# Mutating a minibinder against an anaerobic benzoate catabolism regulator

The target was the anaerobic benzoate catabolism transcriptional regulator from Eubacteriales.

Target sequence: MIVSEAKKIGMQIQIARKKRQLSQADLAQMVDLTPKYLSMIECGTKTPKLETLISIANALETDANSLLAGVLNTSSVVESAFFSDVIDKYQELSKRQQEKVLRLLNALITEELHEN

Starting binder: SDPEEFEALLREGEELVKKMKSPEMREIAMDLLETIKEALAEAGKNGENSEEFKALMEEAERLMEILREMRAQ

Backbone model:
């Protein structure tokens, strides 16, 4: 694992943690890590294993794409702009069509959750 | 009706598709989400009474039905 990737991941974890107003000790306790190990992750001297990264993302109520910002080859900025445009267009629909869209999205989520 | 609800559901749907185990179901679910986005873009450009918007919404319903049928197997 190269150091620059670990440093970018650690920085995003620290940003998300501070947004939640949590100390390193608070987050470490939530994800069953020592404060020292979490500090090493945030400083980029340790790369979290996938399981640990998932636990941190869940505890911070954020997704992995946010924590991997700058290390993934994704167009997250473009996706955010597209989401904003899509939300604007949804708001312009009549209530009837808005309900149809919501019903489709709810049906998709419900069908997949029951697959497992 | 609530834009916050729509945004939450759309984001949840995008994340769900990434986690789907069946590649075949994942592809159909991705098509469904893209079709909804295309319908919204069409409505913004030509209004929700356009024939293309109606066709896109019908396609979204069809894709959802395919997912239901695949799950029933």
């Amino acid at each position: 694992m190269i150091v620059s990737e670990a440093k970018k991941i650690g920085m995003q974890i620290q940003i998300a943690r501070k947004k939640r107003q949590l100390s390193q000790a608070d987050l470490a306790q939530m994800v069953d890590l020592t404060p020292k190990y979490l500090s090493m992750i945030e400083c980029g001297t340790k790369t979290p294993k996938l399981e640990t990264l998932i636990s941190i993302a869940n505890a911070l109520e954020t997704d992995a794409n946010s924590l991997l910002a700058g290390v993934l080859n994704t167009s997250s900025v473009v996706e955010s702009a597209f989401f904003s445009d899509v939300i604007d267009k949804y708001q312009e629909l009549s209530k009837r069509q808005q309900e149809k869209v919501l019903r489709l999205l709810n049906a998709l989520i419900t069908e997949e959750l029951h697959e497992n | 009706s609530d834009p916050e609800e729509f945004e939450a559901l759309l984001r949840e749907g995008e994340e769900l598709v990434k986690k789907m185990k069946s590649p075949e179901m994942r592809e159909i679910a991705m098509d469904l989400l893209e079709t909804i986005k295309e319908a919204l873009a069409e409505a913004g450009k030509n209004g929700e009474n356009s024939e293309e918007f109606k066709a896109l919404m019908e396609e979204a319903e069809r894709l959802m039905e395919i997912l239901r049928e695949m799950r029933a197997q």

Every structure here, and every mutation's effect on binding, was predicted by computer rather than measured.

## Trial 1: S1K/E7D/E14L

S1K/E7D/E14L lowered computed binding, so the starting binder remained the parent, the design on which new mutations were made. The binder's Leu14 reached target Phe82 as well as Phe83, but Lys1 lost serine's contact with target Lys95, and the shorter Asp7 only grazed target Ile87. Those losses may have outweighed the gain.

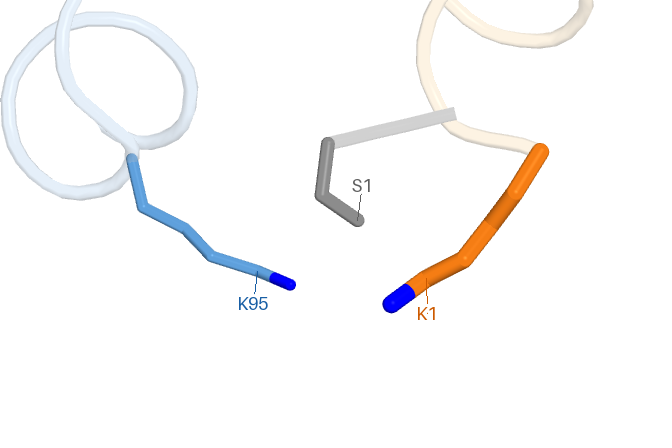
S1K near target Lys95, with the old side chain in gray, the new one in orange and the target in blue. Dashes in these pictures mark polar contacts in a single prediction; only those that persist from model to model count as bonds in the text.

## Trial 2: E14R/L16Y/E48Q

With E14R/L16Y/E48Q, computed binding went down. In the parent, Glu14 lay against target Phe83, Leu16 met the target's last helix, and Glu48 hydrogen-bonded to target Ser94. The variant could not be placed reliably on the target, leaving its contacts unknown.

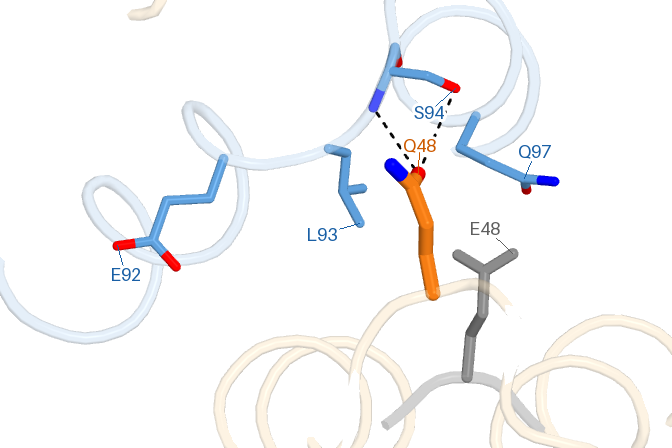
E48Q with target Glu92, Leu93, Ser94 and Gln97.

## Trial 3: L16A

L16A raised computed binding and became the parent. On the binder's first helix, leucine had touched target Leu108, Ile109 and Glu112, whereas alanine kept only Glu112. However, binder Lys19 now met that glutamate too, and binder Lys21 gained a backbone hydrogen bond to target Glu115. The smaller side chain probably let the neighboring loop settle against the target.

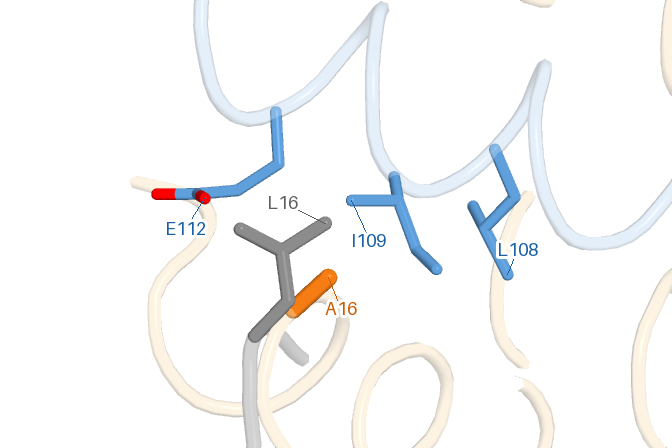
L16A with target Leu108, Ile109 and Glu112.

## Trial 4: E7Y/A29R/A41M

E7Y/A29R/A41M sent computed binding far down. The binder's Tyr7 added target Phe83 and its Met41 reached target Lys89, but its Ala16 and Lys19 both lost target Glu112. Binder Arg29 brought a bulky, charged group near the target's hydrophobic Leu108, which may have disturbed the fit.

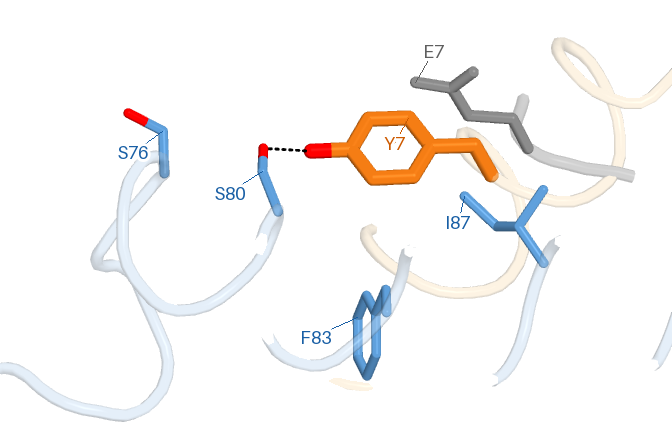
E7Y with target Ser76, Ser80, Phe83 and Ile87.

## Trial 5: L32Q/E48H/R71T

After L32Q/E48H/R71T, computed binding fell sharply, and no dependable complex emerged. The parent had used Leu32 to cover target Leu108, Glu48 to hydrogen-bond with target Ser94, and Arg71 to form a salt bridge with target Glu111. Changing any of them could have been costly.

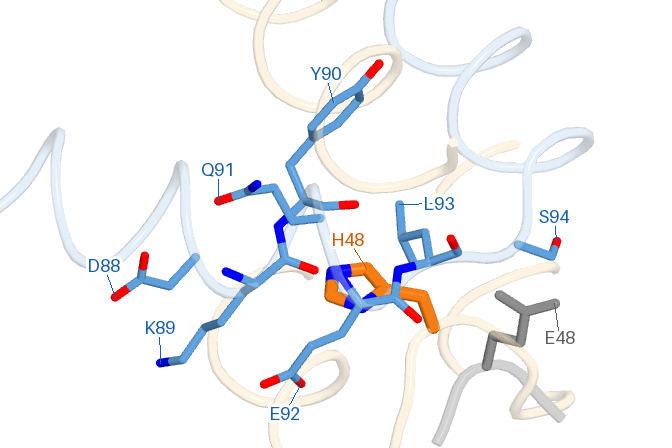
E48H with the target stretch from Asp88 to Ser94.

## Trial 6: E14M/K37I/A41Y

E14M/K37I/A41Y increased computed binding, and all three mutations were carried forward. These binder positions had made little or no contact in the parent. Now Met14 nestled against target Leu72, Phe82 and Phe83, while Ile37, on the second helix, met target Leu50 and Phe82. Binder Tyr41 lay against target Leu50, Glu51, Val86 and Lys89 and hydrogen-bonded to target Asp85. Replacing charges with nonpolar side chains plausibly suited this oily patch, though no mutation was tested alone.

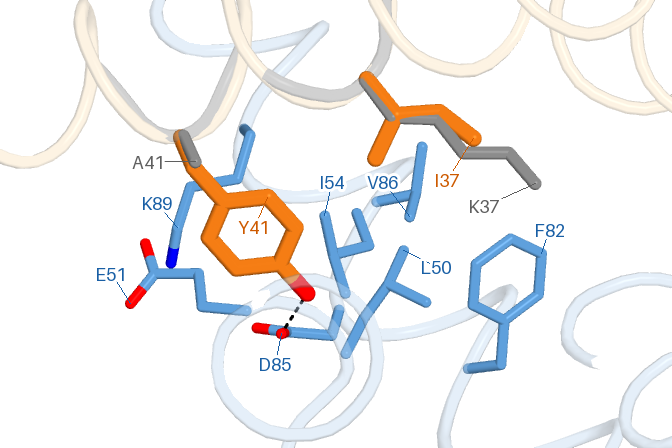
A41Y and K37I with target Leu50, Glu51, Ile54, Phe82, Asp85, Val86 and Lys89.

## Trial 7: R11K/E12L/E27D/I37N

R11K/E12L/E27D/I37N brought a large drop in computed binding. The binder's polar Asn37 kept target Phe82 but lost Leu50, and binder Lys11 retained neither arginine's salt bridge to target Glu79 nor its contact with Phe83. Binder Met14 also left target Leu72 and Phe82, suggesting that packing across this patch had loosened.

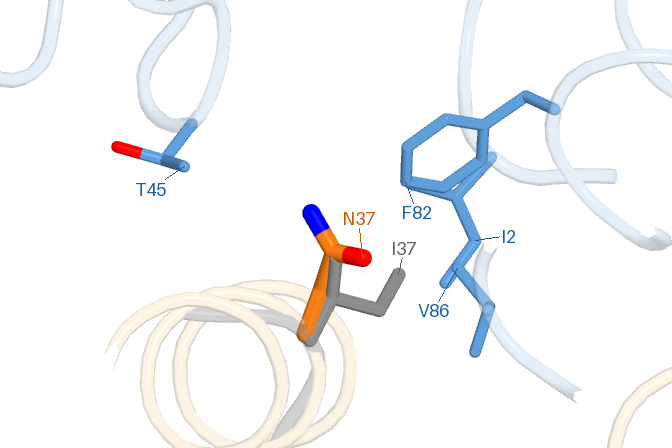
I37N with target Ile2, Thr45, Phe82 and Val86.

## Trial 8: E5R/L10V/E48Y/E61M

With E5R/L10V/E48Y/E61M, computed binding went far down, and the binder's placement became uncertain. The parent's Glu5 and Glu61 had been peripheral, whereas its Leu10 bridged target Phe83 and Leu105 and its Glu48 held target Ser94. The latter two positions were therefore the likelier causes.

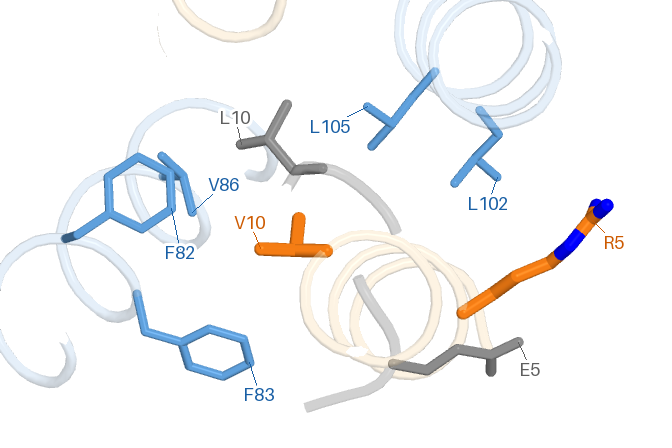
L10V and E5R with target Phe82, Phe83, Val86, Leu102 and Leu105.

## Trial 9: F6V

F6V reduced computed binding. The binder's Phe6 had filled a hydrophobic pocket formed by target Val86, Ile87, Tyr90, Val101, Leu102 and Leu105. Valine reached only Tyr90 and Leu102, so being nonpolar was apparently not enough without the ring's size.

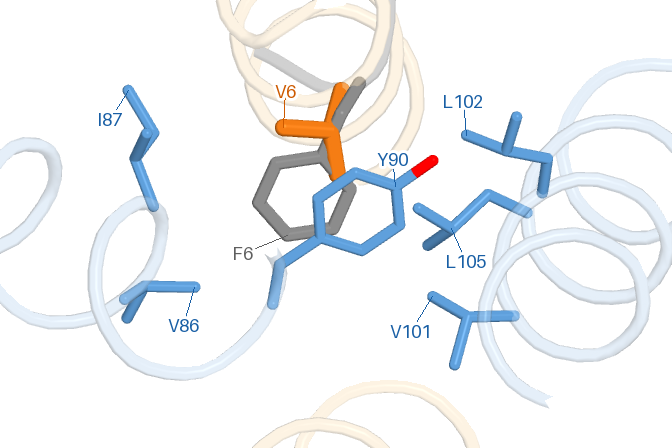
F6V with target Val86, Ile87, Tyr90, Val101, Leu102 and Leu105.

## Trial 10: F6W/E7M/S22Q/L40A

F6W/E7M/S22Q/L40A cut computed binding steeply and left no trustworthy pose. Tryptophan may have overfilled the pocket around binder Phe6, or alanine may have left a gap where binder Leu40 had met target Lys89, Tyr90 and Leu93. The other two mutations could also have contributed.

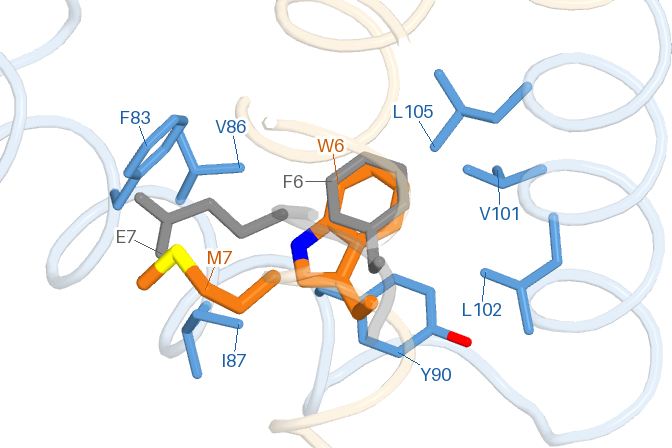
F6W and E7M with target Phe83, Val86, Ile87, Tyr90, Val101, Leu102 and Leu105.

## Trial 11: E5Q/L32M/L40V

Under E5Q/L32M/L40V, computed binding declined. The binder's Met32 and Val40 kept the old contacts and added target Leu104 and Val101, respectively. Elsewhere, binder Val17 lost target Leu108, and binder Glu48 lost its hydrogen bond to the backbone of target Ser94. The extra packing may have come at the expense of more useful interactions.

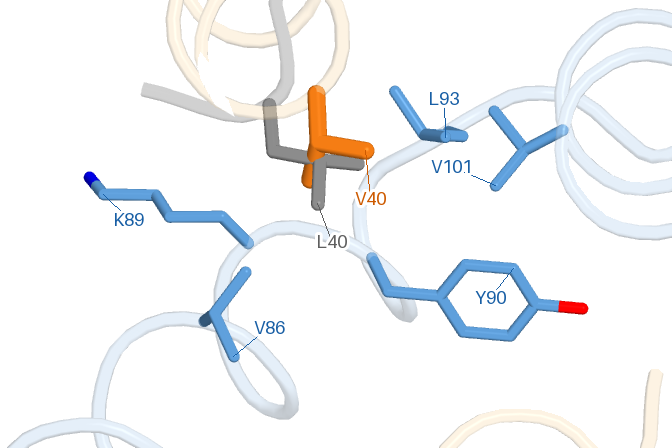
L40V with target Val86, Lys89, Tyr90, Leu93 and Val101.

## Trial 12: D2S/S22N/R62K

D2S/S22N/R62K took computed binding down. Binder positions 2 and 62 made little or no contact before or after. In the loop following the binder's first helix, however, Asn22 lacked serine's backbone hydrogen bond to target Glu115, and nearby binder Met25 lost the same partner. A shifted loop was one possible explanation.

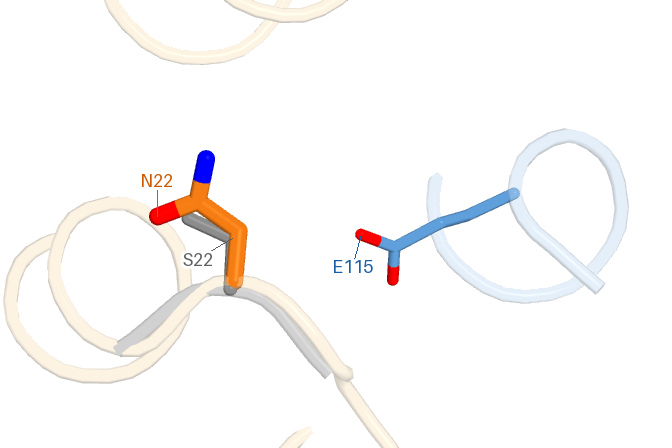
S22N with target Glu115.

## Trial 13: R11W

With R11W, computed binding fell. Tryptophan still rested on target Phe83 but could not reproduce arginine's salt bridge to target Glu79. Binder Met14 also lost target Leu72 and Phe82, so both the missing charge and disturbed packing may have mattered.

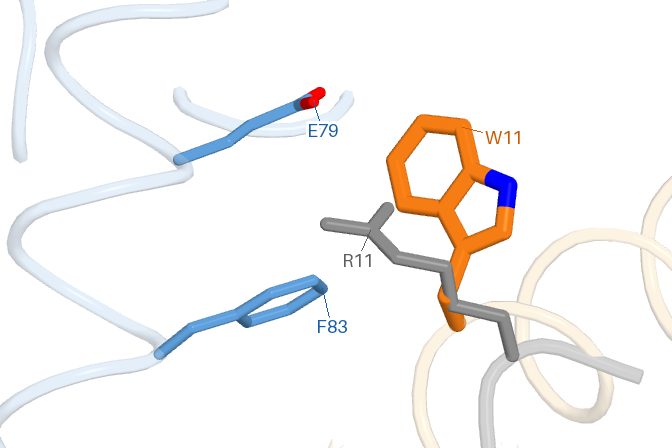
R11W with target Glu79 and Phe83.

## Trial 14: F6S/E27I/E34I/I37L

F6S/E27I/E34I/I37L drove computed binding far down, with no reliable arrangement of the two chains. Since valine alone had been a setback at binder position 6, a small, polar serine in that hydrophobic pocket was the leading suspect, although its effect was not isolated.

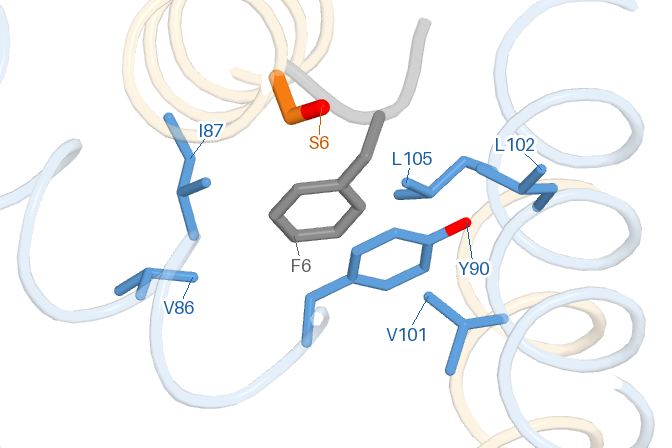
F6S with target Val86, Ile87, Tyr90, Val101, Leu102 and Leu105.

## Trial 15: L10Y/M20K/A29W

After L10Y/M20K/A29W, computed binding plunged, and the complex was too uncertain to interpret. In the parent, Leu10 sat against target Phe83 and Leu105, Met20 against target Glu112 and Glu115, and Ala29 near target Leu108. The new aromatic rings may have lacked room.

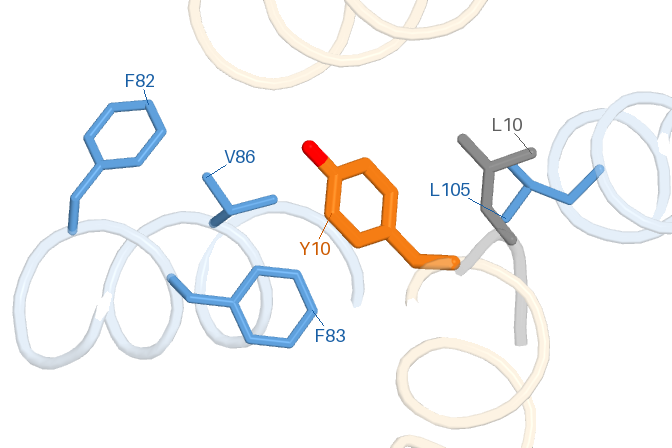
L10Y with target Phe82, Phe83, Val86 and Leu105.

## Trial 16: M14E/A16L/I37F/R68E

M14E/A16L/I37F/R68E lowered computed binding greatly. Binder Glu14 lost target Leu72 and Phe82 and placed a negative charge near target Glu79, where repulsion was likely. The binder's Phe37 traded target Leu50 for Val86, and its Glu68 no longer touched target Glu111. Binder Leu16 regained its original contacts, but doing so reversed an earlier improvement.

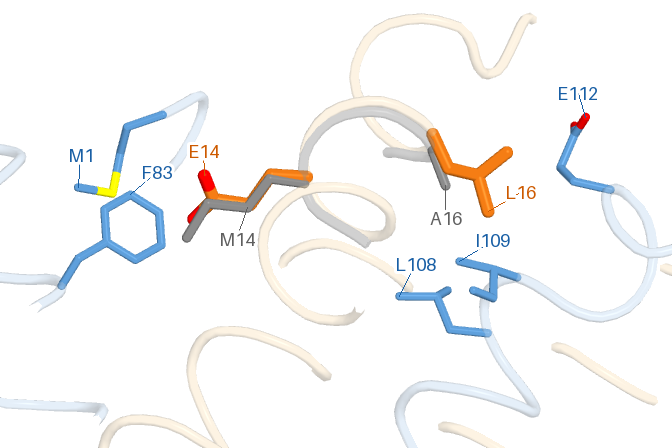
M14E and A16L with target Met1, Phe83, Leu108, Ile109 and Glu112.

## Trial 17: D2S/G13A/K19R/M70L

With D2S/G13A/K19R/M70L, computed binding went up, and all four mutations were kept. Binder Arg19 formed a salt bridge with target Glu112, which lysine had only leaned against, and binder Ala13 set its new methyl group on target Ile109. The binder's Ser2 and Leu70 made little or no contact, so the other two seemed the likelier contributors.

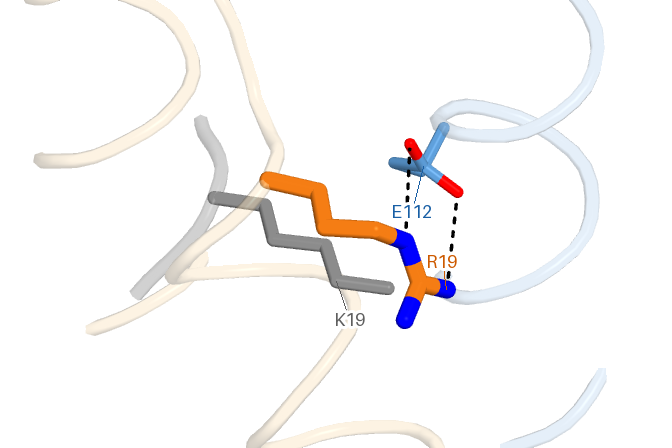
K19R with target Glu112.

## The final design

The best design combined D2S/G13A/E14M/L16A/K19R/K37I/A41Y/M70L. Its computed binding was far above that of the starting binder, and its interface was predicted with confidence.

Final binder: SSPEEFEALLREAMEAVKRMKSPEMREIAMDLLETIIEALYEAGKNGENSEEFKALMEEAERLMEILRELRAQ

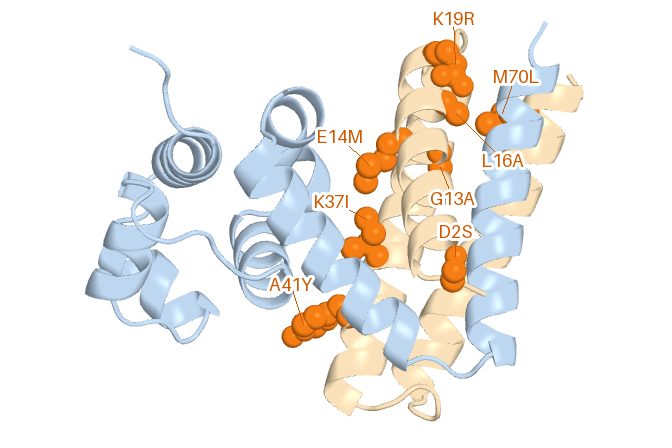
The whole final complex, with the target in pale blue, the binder in pale orange and side chains that differ from the start as orange spheres.

## What this target wants from a binder

The predictions favored a hydrophobic face with carefully sized side chains. Binder Phe6 filled the pocket around target Tyr90 and Leu105, and binder Leu10, Leu32 and Leu40 covered further nonpolar surface. The binder's Met14 and Ile37 extended this face over target Phe82. They arrived together with binder Tyr41, which by the end touched only target Glu51.

Beside the target's last helix, the predictions preferred alanine to leucine at binder position 16. Around the rim, they favored binder Arg11, Arg19 and Arg71 opposite target Glu79, Glu112 and Glu111, respectively, though only Arg11 was tested alone. They also favored keeping the loop hydrogen bonds from binder Ser22 to target Glu115 and from binder Glu48 to target Ser94. Every variant that replaced Glu48 fared worse, always alongside other mutations.

The predictions argued most directly against shrinking binder Phe6 or swapping binder Arg11 for tryptophan. More tentatively, they disfavored charged or polar residues at binder positions 14 and 37, and bulk at position 29. Added contacts did not guarantee higher computed binding, especially when others were lost elsewhere.